# Designing a minibinder for a Pseudomonas DUF3077 protein

Our target is a DUF3077 domain-containing protein from Pseudomonas.

Target sequence: MSTKPARALDVQVEGNSLDTFEPLIASRAKFAAAPGMTVENCLNGSSNLLAGSVHLARLIADGHQDDAEQSAYCLSFLLEGAKALLDSANAQLCKGVKP

Starting binder: MRVRIYVATKEAAEFLKKVFSKMKGSPTNASILGEALYNLQAEGVEEFTEEKAEEFASKLASEDAKFTVEVEETEDGYVVIITLEDD

This is the structural model for those sequences.
């Protein structure tokens, strides 16, 4: 068989739910990787969303945000997206190491 | 213009509806949201390009933005579909 992916990074993640553990505070935003995303897509996307989160957090800290409520919703969205993509990539990579 | 966001739970879908219902008149937040939506799409699977993300952000920044948010149930979760109307 010669159809296997060349790298673990090229493996498509499952387009499944990434229902994160619900801690003491109910989370309302559980994102999933889009169908067709590879491990590499998820890691790159997660990194980019985190960069956006850092940028937005700095704007808020410096008092340059346009609207505090909207900025908080944006930040929450960015972080949930980044976590979902990271968890998707990690879950797929863990499949590759399990006996 | 349509944007598809995959979410695992109905609660996440409702959160997204709230996020977008509260967005208006914020160019900075709209730009950040557009980039985020771009990064949530699979490369080569969807037509939500970087150029479309910029267009989405520009329209969302307007106080006069007209869009709809729909939620569809799938086998594994939910898809939130945001449709921006063209004038």
């Amino acid at each position: 068989m010669s159809t296997k992916p060349a790298r673990a990074l090229d493996v498509q993640v499952e387009g499944n739910s990434l229902d994160t553990f619900e801690p003491l505070i109910a989370s309302r935003a559980k994102f999933a990787a889009a169908p067709g995303m590879t491990v590499e897509n998820c890691l790159n996307g997660s990194s980019n969303l985190l960069a956006g989160s850092v940028h937005l957090a700095r704007l808020i800290a410096d008092g340059h945000q346009d609207d505090a409520e909207q900025s908080a919703y944006c930040l929450s969205f960015l972080l949930e997206g980044a976590k979902a993509l990271l968890d998707s990539a990690n879950a797929q990579l863990c499949k590759g190491v399990k006996p | 213009m349509r944007v598809r966001i995959y979410v695992a739970t109905k609660e996440a879908a409702e959160f997204l509806k709230k996020v977008f219902s509260k967005m208006k008149g914020s160019p900075t937040n709209a730009s950040i949201l557009g980039e985020a939506l771009y990064n949530l799409q699979a490369e080569g699977v969807e037509e939500f390009t970087e150029e479309k993300a910029e267009e989405f952000a520009s329209k969302l920044a307007s106080e006069d933005a007209k869009f709809t948010v729909e939620v569809e149930e799938t086998e594994d979760g939910y898809v939130v579909i945001i449709t921006l109307e063209d004038d």

Every structure and binding effect we discuss is computed; none is measured.

## 1. Binder positions 6, 7, 16 and 26

We begin with tryptophan in place of Tyr6 and methionine in place of Val7 on the first strand, alanine in place of Leu16 in the first helix, and asparagine in place of Ser26 in a loop. The starting binder has no reliable placement, so their old contacts are unknown.

The modeled complex suggests that these mutations tighten binding, and this variant becomes the current lead. Trp6 lies along target residues Ala32 to Pro35, Met7 meets the target's Phe31 and Phe77, Ala16 grazes Phe77, and Asn26 hydrogen-bonds to the target's Gln70. Nonpolar contact probably helps, but we cannot credit any single mutation.

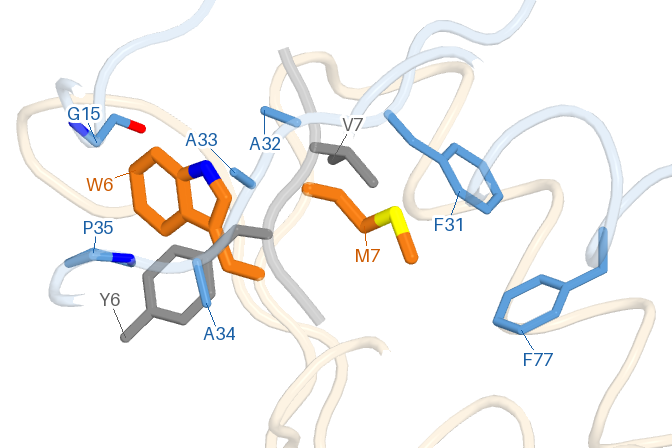
Tryptophan in place of Tyr6 and methionine in place of Val7 near target Phe31 to Pro35 and Phe77, with old side chains gray, new ones orange and target residues blue. Here and below, any dashes link polar atoms that lie close in one sampled model; the text goes by what most predictions agree on, which may be fewer bonds.

## 2. Binder position 29

Next comes valine in place of Asn29, a second-helix residue that hydrogen-bonds to the target's Gln65 and Gln70 and touches Cys74.

This variant is predicted to lower affinity, so we drop it. Its placement becomes uncertain. Valine cannot form those hydrogen bonds, and its short, branched side chain may offer too little in exchange.

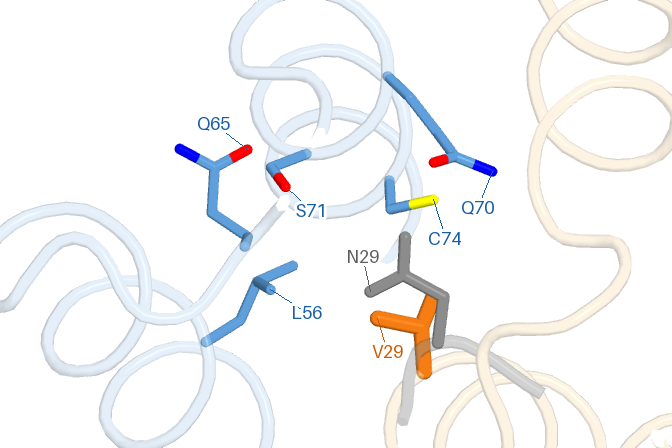
Valine in place of Asn29, with target Leu56, Gln65, Gln70 and Cys74.

## 3. Binder position 41

Now take glutamate in place of Gln41, a loop residue resting against the target's Met37.

After this mutation, the binder is expected to bind more loosely, and we keep glutamine. Glu41 finds no lasting partner, and the binder's Leu40 loses the target's Phe77. A charge may be unwelcome beside nonpolar methionine.

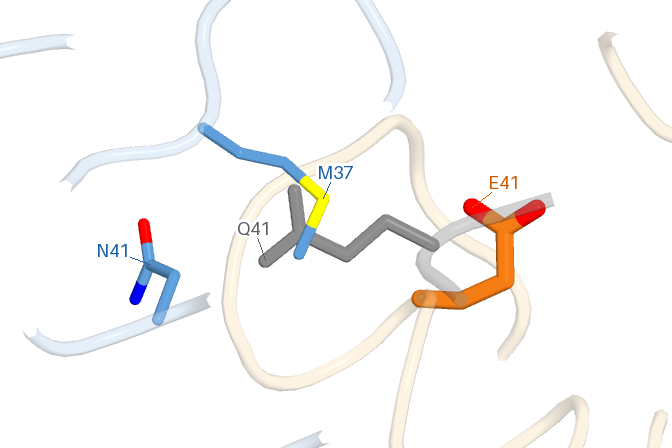
Glutamate in place of Gln41, with target Met37 and Asn41.

## 4. Binder positions 8, 12, 37 and 39

This variant has leucine in place of Ala8, glutamine in place of Ala12, phenylalanine in place of Leu37 and alanine in place of Asn39. On the target, Ala8 brushes Lys30 and Ala32, Ala12 touches Ala29 through Phe31, and Leu37 meets Phe77. Asn39 hydrogen-bonds to Asn48 and touches Leu49.

In simulations, it is predicted to bind less favorably than the current lead, which stays. No dependable arrangement emerges. Crowding by the larger side chains or removal of the Asn39 amide could be responsible.

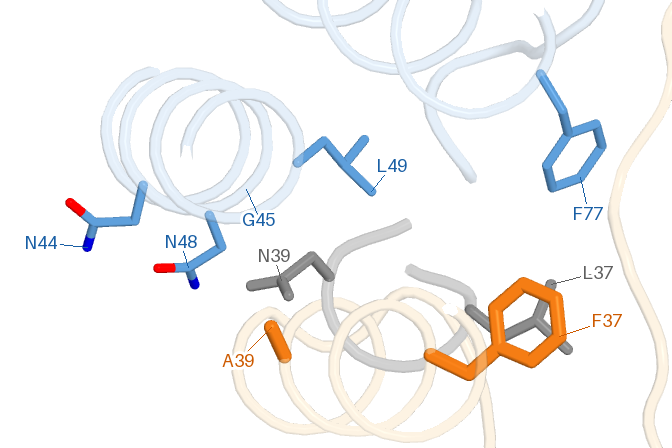
Alanine in place of Asn39 and phenylalanine in place of Leu37, with target Asn48, Leu49 and Phe77.

## 5. Binder position 16

Consider leucine in place of Ala16, restoring the original residue where alanine just reaches the target's Phe77.

With leucine in place, the binder is predicted to underperform the current lead, so alanine stays. The model no longer settles on a placement. A small side chain may let this helix approach Phe77, which suggests that alanine contributed to our first gain.

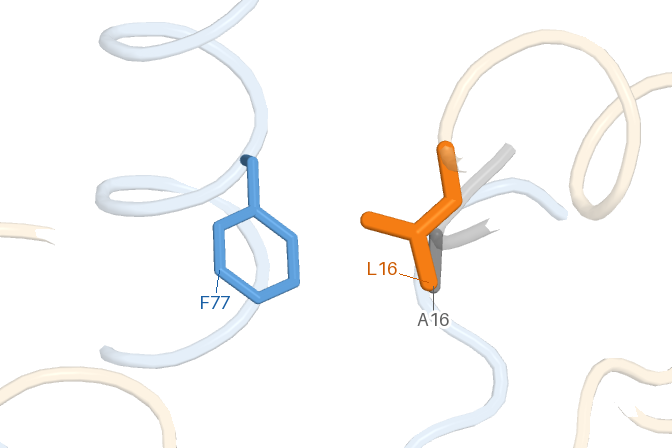
Leucine in place of Ala16, with target Phe77.

## 6. Binder position 41

We return to the loop beside the target's Met37, with phenylalanine in place of Gln41.

The prediction is that this may render the binder less potent, and we set it aside. Its position on the target is unresolved. Aromatic rings often pair well with methionine, but this site may prefer a flexible, neutral side chain.

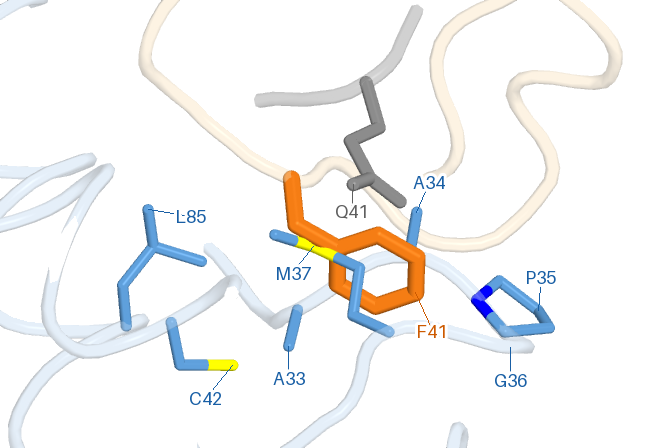
Phenylalanine in place of Gln41, overlaid on the earlier pose near target Pro35, Met37 and Leu85.

## 7. Binder position 12

Here we have proline in place of Ala12, the first-helix residue touching the target's Ala29, Lys30 and Phe31.

The modeled complex suggests much looser binding, and the current lead stands. There is no trustworthy placement to inspect. Proline lacks a backbone amide hydrogen and restricts the chain, so it may distort the helix where it meets the target.

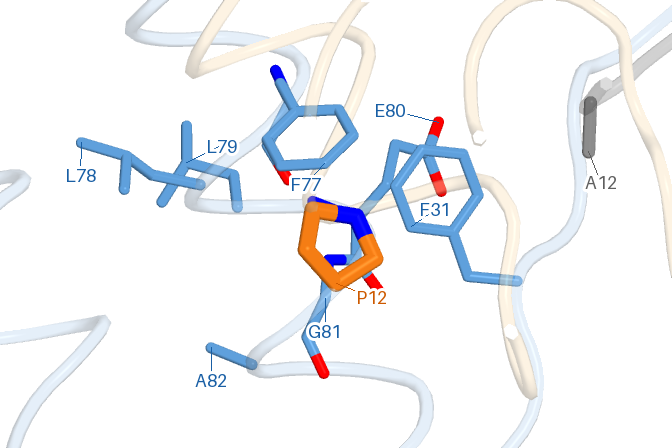
Proline in place of Ala12, overlaid on the earlier pose near target Phe31 and Phe77.

## 8. Binder position 5

Now consider leucine in place of Ile5, a strand residue with no persistent target contact.

This variant is predicted to enhance affinity greatly, and becomes the current lead. Leu5 reaches the target's Phe77, although the binder's Lys18 loses a hydrogen bond to the target's Tyr73. Notice that the two side chains are isomers. Leucine branches farther from the backbone, which plausibly brings its methyl groups against the ring.

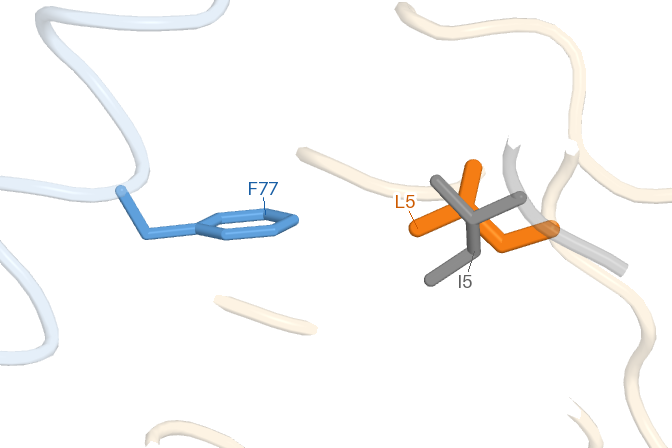
Leucine in place of Ile5, with target Phe77.

## 9. Binder positions 5, 16, 33 and 39

We combine glutamine in place of Leu5, valine in place of Ala16, phenylalanine in place of Leu33 and histidine in place of Asn39. The first three touch the target's Phe77, and Leu33 also meets Cys74. Asn39 sits against the target's Gly45, Asn48 and Leu49, hydrogen-bonding to Asn48.

After these mutations, the binder is expected to bind far more loosely, so none is kept. Gln5 only skims target Ala32, and Val16 shifts to Phe31. Phe33 keeps its partners, while His39 retains only Asn48, hydrogen bond included. Elsewhere, the binder's Trp6 loses Ala33, Phe20 loses Phe77, and Gln41 loses a hydrogen bond to target Asn41. Uncovering Phe77 is a plausible cause, though no mutation is isolated.

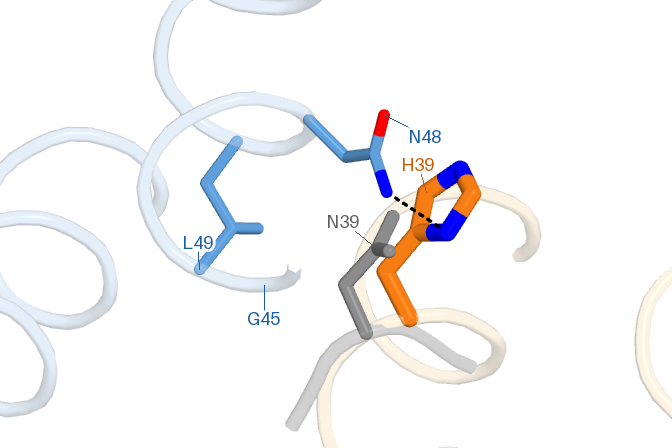
Histidine in place of Asn39, with target Gly45, Asn48 and Leu49.

## 10. Binder position 29

Next is leucine in place of Asn29, which hydrogen-bonds to the target's Gln65 and Gln70 and touches Cys74.

In simulations, this variant is predicted to bind more favorably, and we adopt it as the current lead. Leu29 gives up the hydrogen bonds but still touches those neighbors and adds the target's Leu56. Why might it help when valine did not? Leucine reaches farther and suits a helix better, so its nonpolar contact may repay the loss.

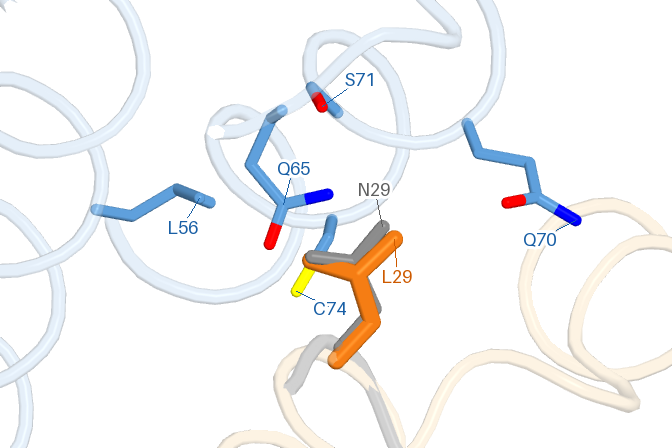
Leucine in place of Asn29, with target Leu56, Gln65, Gln70 and Cys74.

## 11. Binder position 35

Take asparagine in place of Glu35, a second-helix residue without a regular target partner.

With asparagine in place, the binder is predicted to fall far short of the current lead, so glutamate stays. Asn35 makes only glancing contact with the target's Asn48, which does not explain the result. Lost charge or a less stable helix might contribute.

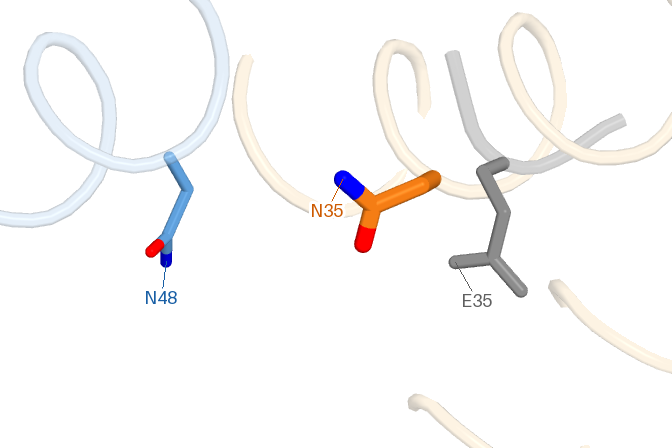
Asparagine in place of Glu35, with target Asn48.

## 12. Binder positions 22, 23, 32 and 39

This variant carries leucine in place of Lys22, aspartate in place of Met23, leucine in place of Ile32 and valine in place of Asn39. On the target, Lys22 has a salt bridge with Glu69, a backbone hydrogen bond with Gln70 and contact with Tyr73. Met23 touches Gln70 and Cys74; Ile32 touches His55, Leu56, Cys74 and Leu78; and Asn39 bonds to Asn48 beside Gly45 and Leu49.

Together, the model suggests, these may render the binder far less potent, and we discard them. Leu22 retains only Gln70, which Asp23 scarcely reaches. Leu32 meets Gly52, Leu56 and Leu78, while Val39 loses Asn48. The binder's Asn26 also loses its bond to Gln70. Although its Met7 gains Phe77 and its Leu29 gains Ser71, the combined polar losses probably weigh more.

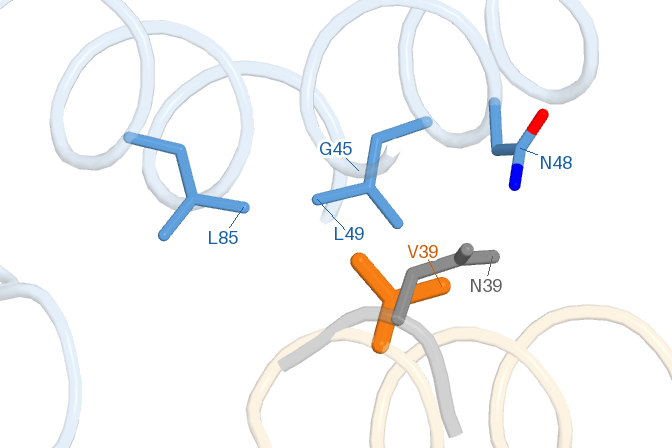
Valine in place of Asn39, with target Gly45, Asn48 and Leu49.

## 13. Binder position 26

Now we have lysine in place of Asn26, the loop residue hydrogen-bonded to the target's Gln70.

The modeled complex suggests that binding loosens sharply, so we retain asparagine. Lys26 touches the target's Asp67 and Gln70 without a salt bridge or hydrogen bond. The binder's Ile32 also loses Cys74, and its Ala36 loses Phe77. The short amide may help seat the following helix.

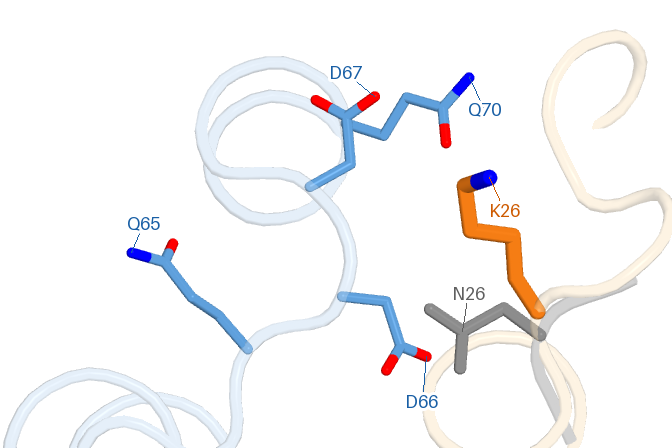
Lysine in place of Asn26, with target Asp67 and Gln70.

## 14. Binder positions 6, 19, 22 and 28

Consider phenylalanine in place of Trp6, isoleucine in place of Val19, arginine in place of Lys22 and glycine in place of Thr28. On the target, Trp6 covers Ala32 to Pro35, Val19 meets Tyr73 and Phe77, Lys22 engages Glu69, Gln70 and Tyr73, and Thr28 touches Gln65.

This variant is predicted to lower affinity substantially, and the current lead remains. Phe6 loses Ala33 but gains a backbone-to-backbone hydrogen bond with Ala32. Ile19 and Arg22 keep their partners, salt bridge included, Gly28 loses Gln65, and the binder's Glu11 gains target Arg28. The smaller ring or glycine's flexibility could be costly, but we cannot separate them.

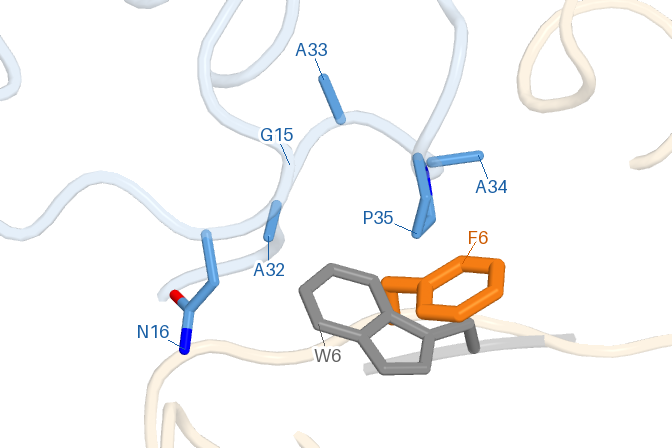
Phenylalanine in place of Trp6, with target Ala32 to Pro35.

## 15. Binder position 32

Here is leucine in place of Ile32 on its own, where isoleucine touches the target's His55, Leu56, Cys74 and Leu78.

After this mutation, the binder is expected to bind about as before, and we keep isoleucine. Leu32 trades His55 and Leu78 for Gly52, while the binder's Leu29 gains target Ser71. Either isomer seems to fit, so this mutation alone is unlikely to explain variant 12.

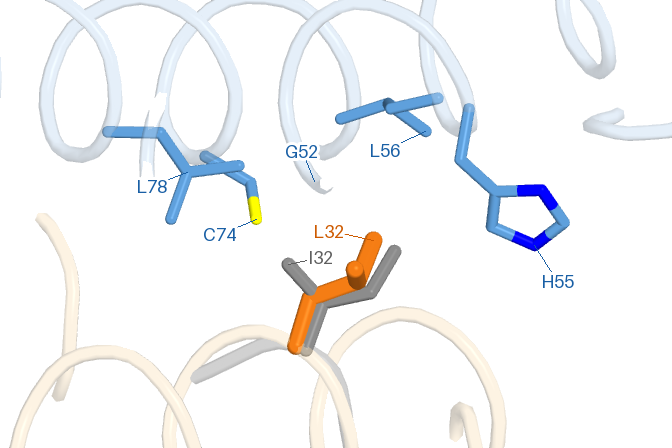
Leucine in place of Ile32, with target Gly52, His55, Leu56, Cys74 and Leu78.

## 16. Binder position 29

We turn to aspartate in place of Leu29, which nestles among the target's Leu56, Gln65, Gln70 and Cys74.

In simulations, this variant is predicted to bind far less favorably than the current lead, so leucine stays. The model cannot place it with confidence. Since neutral asparagine was accommodated here, shielding a charge from water is probably costly, on top of losing leucine's nonpolar contact.

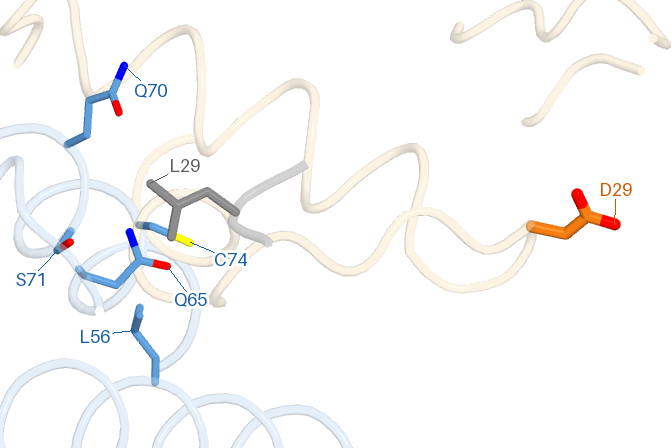
Aspartate in place of Leu29, overlaid on the earlier pose near target Leu56, Gln65, Gln70 and Cys74.

## What this target asks of a binder

Our best design is variant 10, carrying Leu5, Trp6, Met7, Ala16, Asn26 and Leu29. It has a confidently modeled interface and is predicted to bind far better than the start.

Final binder: MRVRLWMATKEAAEFAKKVFSKMKGNPTLASILGEALYNLQAEGVEEFTEEKAEEFASKLASEDAKFTVEVEETEDGYVVIITLEDD

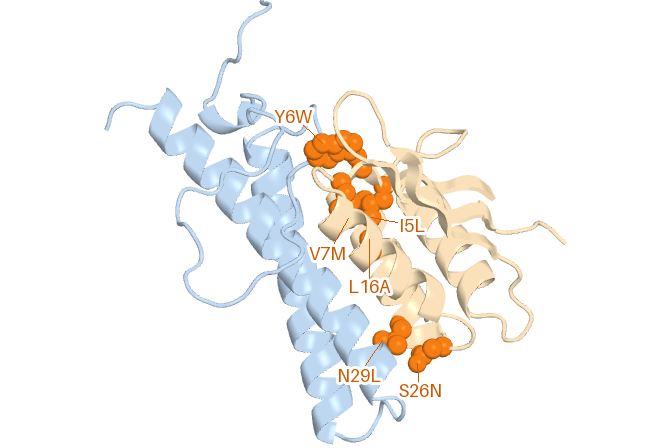
The final complex, with the target pale blue, the binder pale orange and side chains that differ from the start as orange spheres.

The predictions favor a nonpolar shell around the target's Phe77, supplied by the binder's Leu5, Phe15, Ala16, Val19, Phe20, Leu33, Ala36 and Leu40. The binder's Trp6 covers target Ala32 to Pro35, and its Met7 and Ala12 meet Phe31. Near target Leu56 and Cys74, the models prefer leucine at binder position 29 and accept either isoleucine or leucine at 32.

Among polar residues, they favor the binder's Asn26 facing Gln70, Gln41 beside Met37, and Glu35 for reasons that remain unclear. Its Lys22 pairing with Glu69 and Asn39 bonding to Asn48 also look useful, though neither is tested alone.

On the binder, the predictions argue against proline at 12, leucine's bulk at 16, lysine at 26, valine or aspartate at 29, and glutamate or phenylalanine at 41. Above all, they favor nonpolar side chains with the right reach, supported by well-placed polar partners.